# Design review: a minibinder against a Rhodobacterales integron protein

The binder covers a surface made of strands, an acidic loop and the C-terminal tail of its target, a Rhodobacterales protein annotated as Integron, possibly represented here by a single domain. A nonpolar patch on the strands lies among aspartate and glutamate side chains, with a short helical turn to one side. Nothing here is measured: structures and binding outcomes alike are computed predictions.

Target sequence: MKNLLISATVATLCCSALAAQTSVEQSKSIPIMLLPDTDHGTCSIGLQVNQGGAELRSGPGTQFPVIAILEAGHVVSGCNEQDGWDGVIDGQDETCSIGISVATPRPYIGPCDSGWIDQNSLTSIYG

Starting binder, 80 residues: VNFRYFRFPDFGGYLSDREMYRYLTERIHQGEASEEEIIYFLRYLRYEARRRPGYRASMLRREFRRLSRIPYVRRFVDEV

The binder's third helix lies across this surface, presenting Y55, R56, S58, M59, R62, E63 and R66. From the first helix, R18 and Y21 meet the target's tail, while R52 reaches from a loop to target D39. Each round makes one or more swaps in the parent, meaning the best design so far, and is judged against it.

## 1. E63→I

E63→I is worth a look, because it is predicted to impair binding. Binder E63 hydrogen-bonds to target S124, whereas isoleucine can only rest against it. Binder M59 picks up target L47, but Y21 loses its own hydrogen bond to S124 and Y55 stops packing against target D86. The serine's hydroxyl probably prefers a polar partner to a branched hydrocarbon. The parent stays.

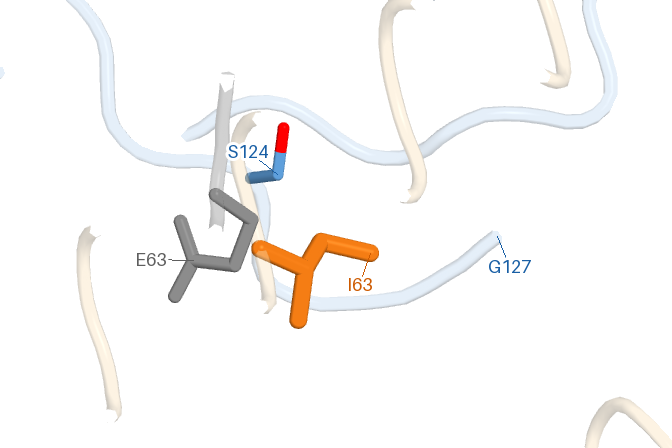
E63→I beside target S124 and G127, with the old side chain gray, the new one orange and target residues blue. In every panel, a dashed line is a polar contact in that particular model; the discussion ignores those that don't recur across predictions.

## 2. S58→P

When S58→P is introduced into the parent, predicted binding declines sharply. Binder S58 donates a hydrogen bond to target E81, and with proline the binder has no reliable placement on the target. Proline lacks both the hydroxyl and the backbone NH, so it may disturb the third helix as well as remove the bond. The swap is dropped.

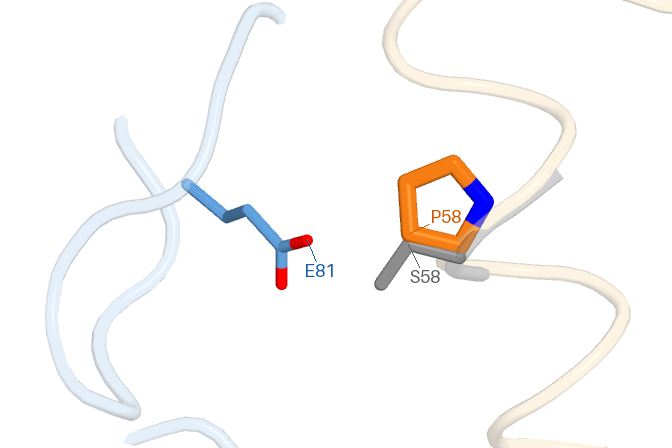
S58→P near target E81.

## 3. Y21→I + E63→Y

The Y21→I + E63→Y mutant should bind much less avidly than the parent. Both original side chains hydrogen-bond to target S124, and Y21 also lies against target S124, I125 and Y126. The mutant yields no trustworthy complex to inspect. Removing one ring and adding another beside the same strand may spoil the fit, but the blame cannot be divided. Neither swap is kept.

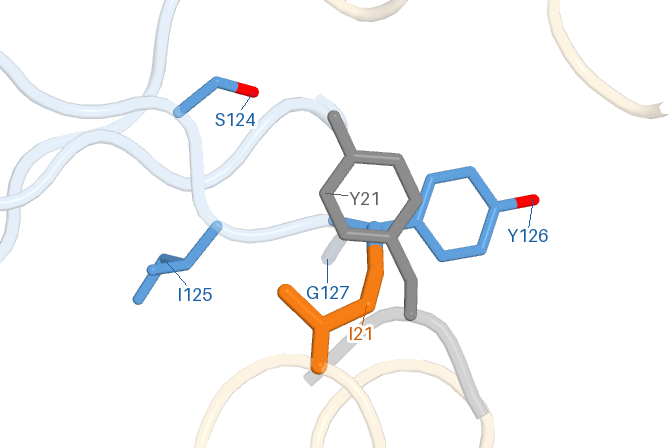
Y21→I among target S124, I125, Y126 and G127.

## 4. Y21→F

Modelled binding after Y21→F remains comparable. Phenylalanine gives up the hydrogen bond to target S124 but still covers S124, I125 and Y126, and also touches G127. The hydroxyl therefore looks dispensable, and the position's contribution probably comes from packing along the tail. With no clear gain, the parent keeps tyrosine.

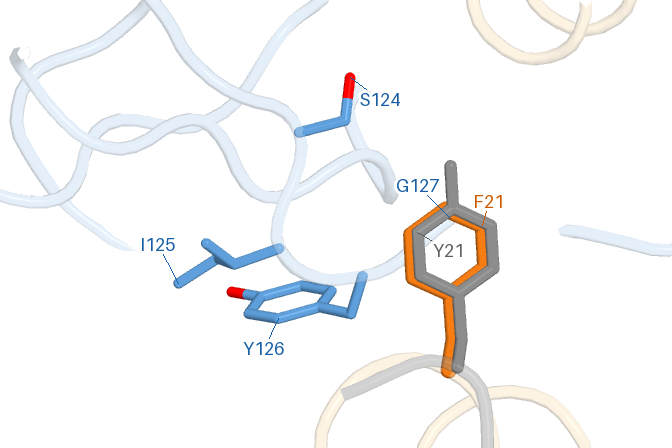
Y21→F alongside the target's tail, S124 to G127.

## 5. R66→A

With R66→A, the binder is predicted to be on par with the parent. The arginine hydrogen-bonds to the backbone of target L122, and both bonds to and leans on target T123. Alanine makes no lasting contact. These interactions seem to add little, perhaps because a flexible side chain at the rim gives up about as much in mobility and hydration as it gains. The parent is unchanged.

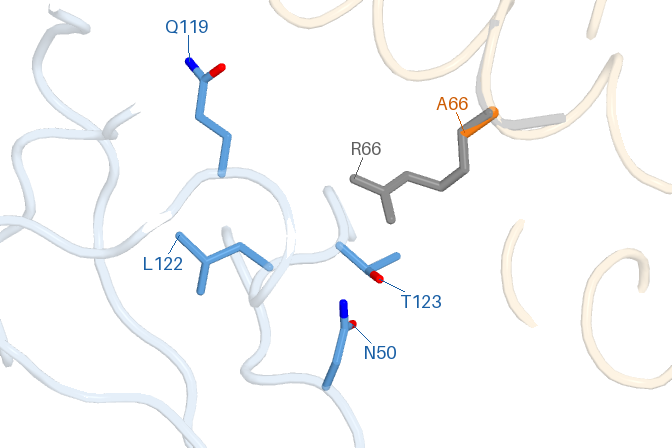
R66→A near target Q119, L122 and T123.

## 6. Y55→T

Y55→T is worth noting, because it is predicted to impair binding severely. Binder Y55 nestles against target I45 and the stretch from G78 to E81, and both touches and hydrogen-bonds to target D86. With threonine, no convincing binding mode emerges. Its short, branched side chain presumably can neither cover that patch nor reach the aspartate. Tyrosine stays.

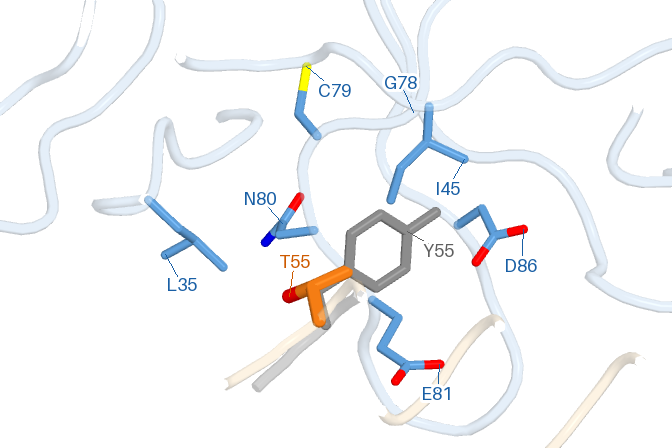
Y55→T facing target I45, G78 to E81, and D86.

## 7. R18→L + S58→N

When R18→L + S58→N enters the parent, computed binding declines. Leucine sits against target Y126 as the arginine does, and asparagine preserves the hydrogen bond to target E81. The visible loss lies elsewhere, in the packing of binder Y55 against target D86. The contacts explain little here, and neither swap can be singled out. Both are set aside.

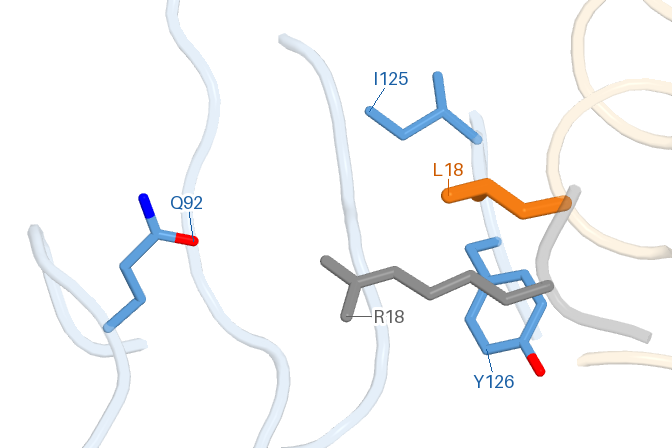
R18→L near target Q92, I125 and Y126.

## 8. Y55→K + E63→Q

The Y55→K + E63→Q mutant should bind far less avidly than the parent. It replaces the ring on the target's I45 patch and neutralizes the glutamate bonded to target S124, leaving no dependable model of the complex. Lysine might seem suited to target E81 and D86, but it offers no flat face for packing. Round 6 makes position 55 the likelier culprit, though this pair cannot prove it. Neither swap carries forward.

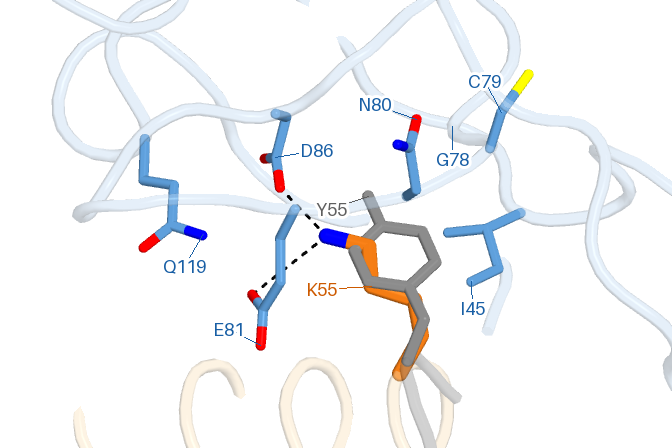
Y55→K with target I45, G78 to E81, D86 and Q119.

## 9. Y55→L

Predicted binding after Y55→L deteriorates greatly, and the binder's position on the target becomes uncertain. Leucine is nonpolar, but it lacks tyrosine's flat shape, its reach and its hydroxyl for target D86. Hydrophobicity alone appears insufficient for the patch around target I45 and C79. The parent stands.

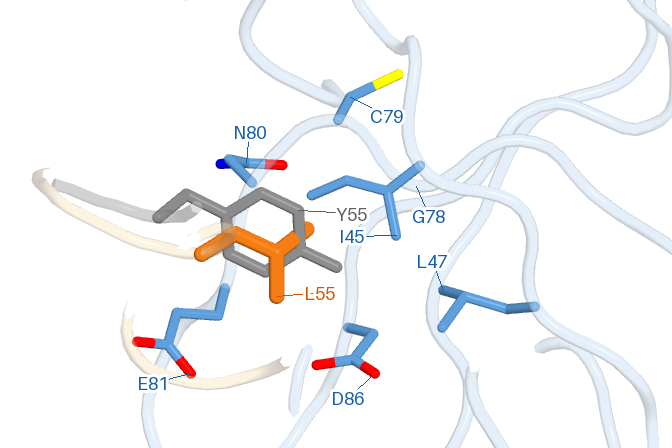
Y55→L facing target I45, L47, G78 to E81, and D86.

## 10. R62→T

R62→T gives a binder predicted to be much looser than the parent. Binder R62 forms a salt bridge with target D86 and lies against target Q119. Threonine has neither the charge nor the length for that role, and no credible docked arrangement results. Unlike R66, this arginine seems essential to the fit, and it is retained.

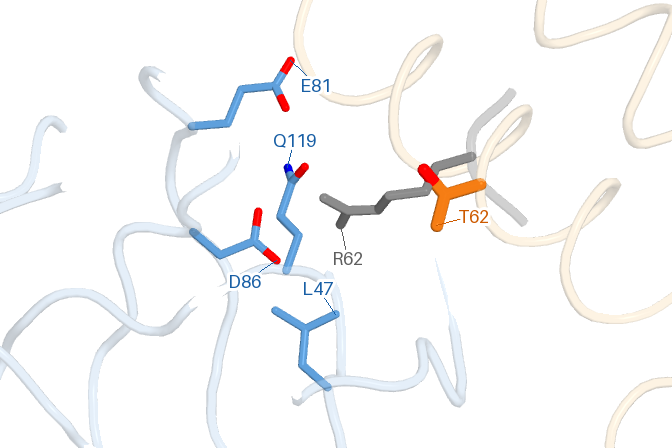
R62→T near target L47, E81, D86 and Q119.

## 11. Y55→N

Y55→N deserves a look, because it is predicted to impair binding. The binder shifts on the target, and asparagine hydrogen-bonds to the backbone of target M33, L35 and C79 while touching L35 and C79. Binder R51, R52 and M59 find new contacts with target D39, T38 and G78, respectively. However, binder R56 loses its bonds to target D37 and S44, and Y21 leaves target I125.

The amide's backbone bonds may explain why it fares less badly than threonine or leucine, but the new arrangement does not match the original. The swap is discarded.

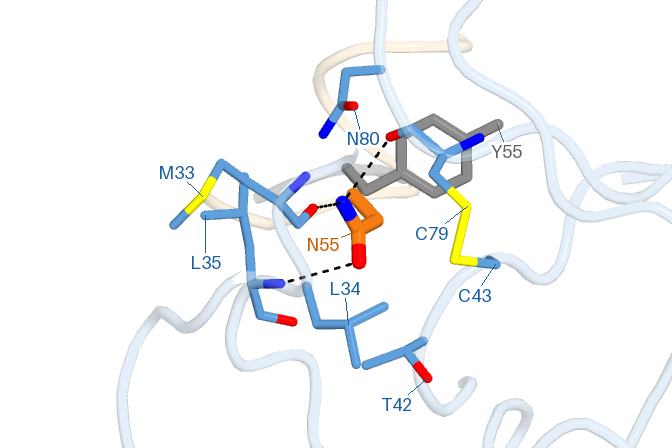
Y55→N near target M33, L35, C79 and N80, with the old binder laid onto the new pose.

## 12. R62→K

When R62→K is introduced, modelled binding declines. Lysine pairs with target E81 instead of D86 and hydrogen-bonds to target Q119. Binder M59 also loses touch with target S124, and R66 lets go of the target's L122 backbone. The loss is smaller than with threonine, suggesting that length and charge help, while arginine's broad guanidinium group better suits D86. Arginine stays.

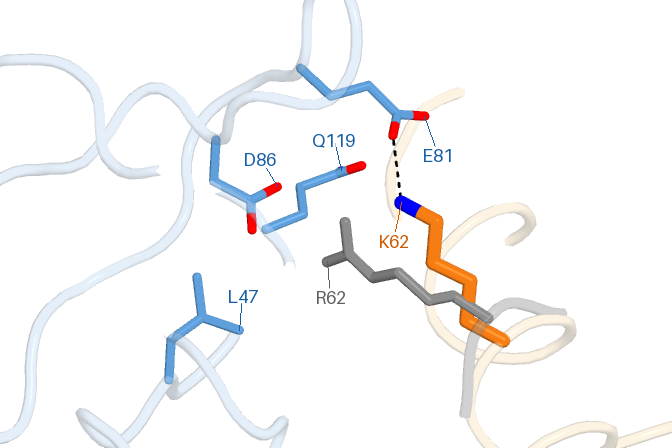
R62→K near target L47, E81, D86 and Q119.

## 13. R66→K

The R66→K mutant should bind about as well as the parent. Lysine keeps the hydrogen bond to the backbone of target L122 and gives up the contacts with T123. Together with the alanine result, this points to a tolerant position. The swap is not adopted.

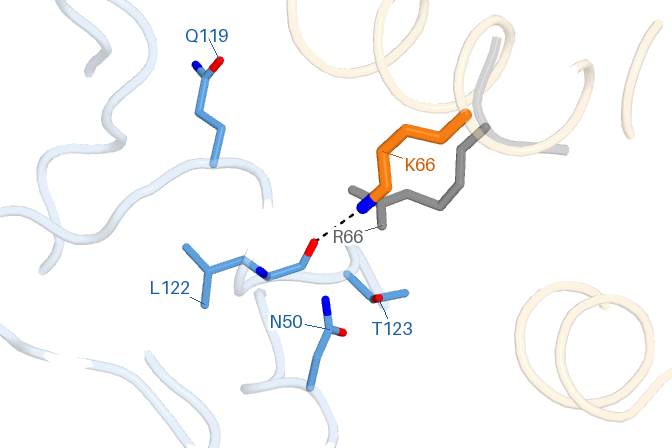
R66→K near target Q119, L122 and T123.

## 14. R22→K + Y55→F

Computed binding after R22→K + Y55→F deteriorates. Either residue at binder position 22 only grazes target I125. Phenylalanine retains the packing on target I45 and G78 to E81 but loses all contact with D86, and binder M59 comes away from target S124. The ring plausibly holds the binder in place while the missing hydroxyl accounts for the decline, although R22→K is not excluded. The parent remains.

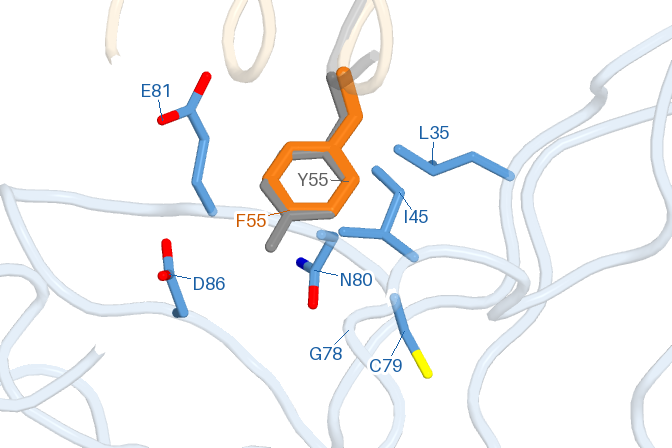
Y55→F facing target I45, G78 to E81, and D86.

## 15. H29→Y + R52→Y

H29→Y + R52→Y gives a binder predicted to be tighter than the parent. Binder H29 scarcely reaches target T123, whereas tyrosine packs against it. At position 52, tyrosine gives up the salt bridge to target D39 but rests on both D39 and H40. Binder R66 also gains a hydrogen bond to the backbone of target Q119. Broader packing at these edges may outweigh an exposed ion pair, though neither swap is tested alone. Both pass into the new parent.

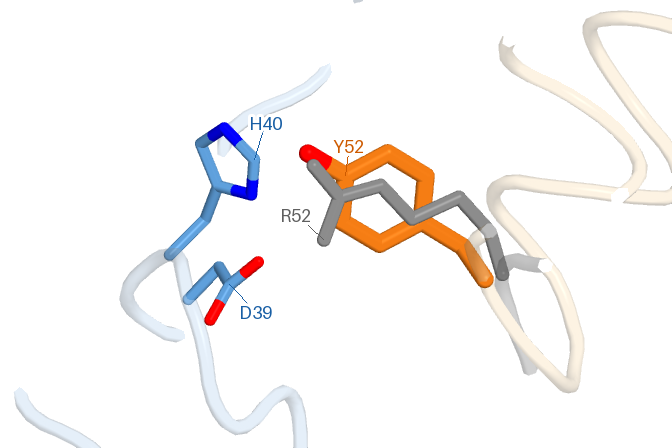
R52→Y beside target D39 and H40.

## 16. M59→V

M59→V is worth a look, because it is predicted to improve binding. Methionine touches target I45 and S124, and valine keeps only I45. Binder R56 gains packing on target G127 but loses its salt bridge to D37 and hydrogen bond to S44. These contacts do not account for the gain. A compact, less flexible side chain may simply fit more easily against I45. Valine is carried forward.

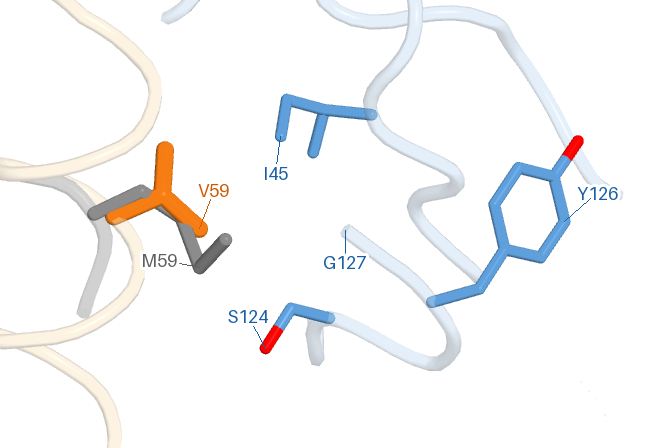
M59→V near target I45, S124, Y126 and G127.

## 17. E63→S

When E63→S is introduced into the parent, predicted binding improves. Serine preserves the hydrogen bond to target S124, and binder R56 recovers its bonds to target D37 and S44. In exchange, R56 stops packing on target G127, Y29 leaves target T123, and R62 loses a hydrogen bond to target Q119. Unlike isoleucine, tried in an earlier parent, serine remains a polar partner for S124. It also removes a negative charge facing an acidic target, which may help. The swap is kept.

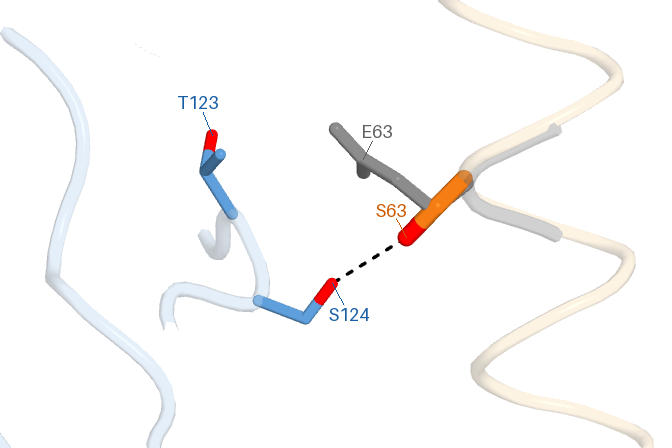
E63→S beside target T123 and S124.

## The resulting design

The best design combines H29→Y, R52→Y, M59→V and E63→S. It is predicted to bind far better than the starting binder, with a confidently modelled interface.

Final sequence: VNFRYFRFPDFGGYLSDREMYRYLTERIYQGEASEEEIIYFLRYLRYEARRYPGYRASVLRRSFRRLSRIPYVRRFVDEV

In this model, binder Y52 both packs against and hydrogen-bonds to target D39 and H40, while R51 supplies a salt bridge to D39. Binder R62 pairs with both target E81 and D86, and R22 makes a backbone-to-backbone hydrogen bond with target I125. Y29 has no steady target contact, so its contribution remains uncertain.

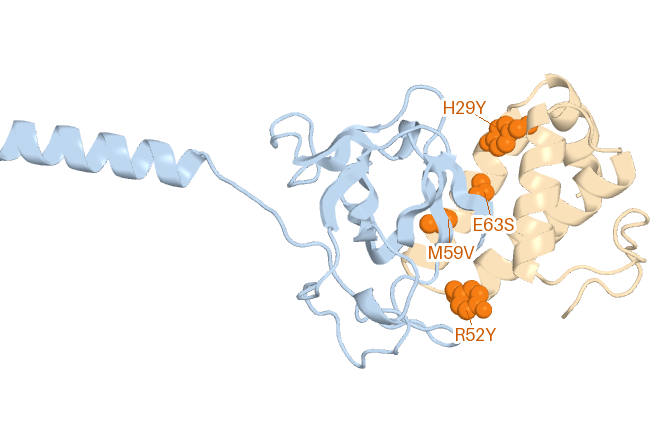
The whole final complex, with the target pale blue, the binder pale orange and the side chains that differ from the start as orange spheres.

## What this target wants

The predictions favor an interface built around binder Y55 and R62. Position 55 calls for tyrosine, with its ring on target I45 and G78 to E81 and its hydroxyl on D86. Position 62 calls for arginine beside that same aspartate. Binder R56 engages target D37, S44 and G127, although it is never swapped and its importance is untested.

Around this core, the models favor a compact nonpolar residue at 59, a small polar one at 63 facing target S124, and serine at 58 facing target E81. Either tyrosine or phenylalanine serves at 21, and the tyrosines at 29 and 52 are favored as a pair. Position 66 tolerates alanine or lysine.

The predictions argue against nonaromatic residues at 55, threonine or even lysine at 62, proline at 58 and isoleucine at 63.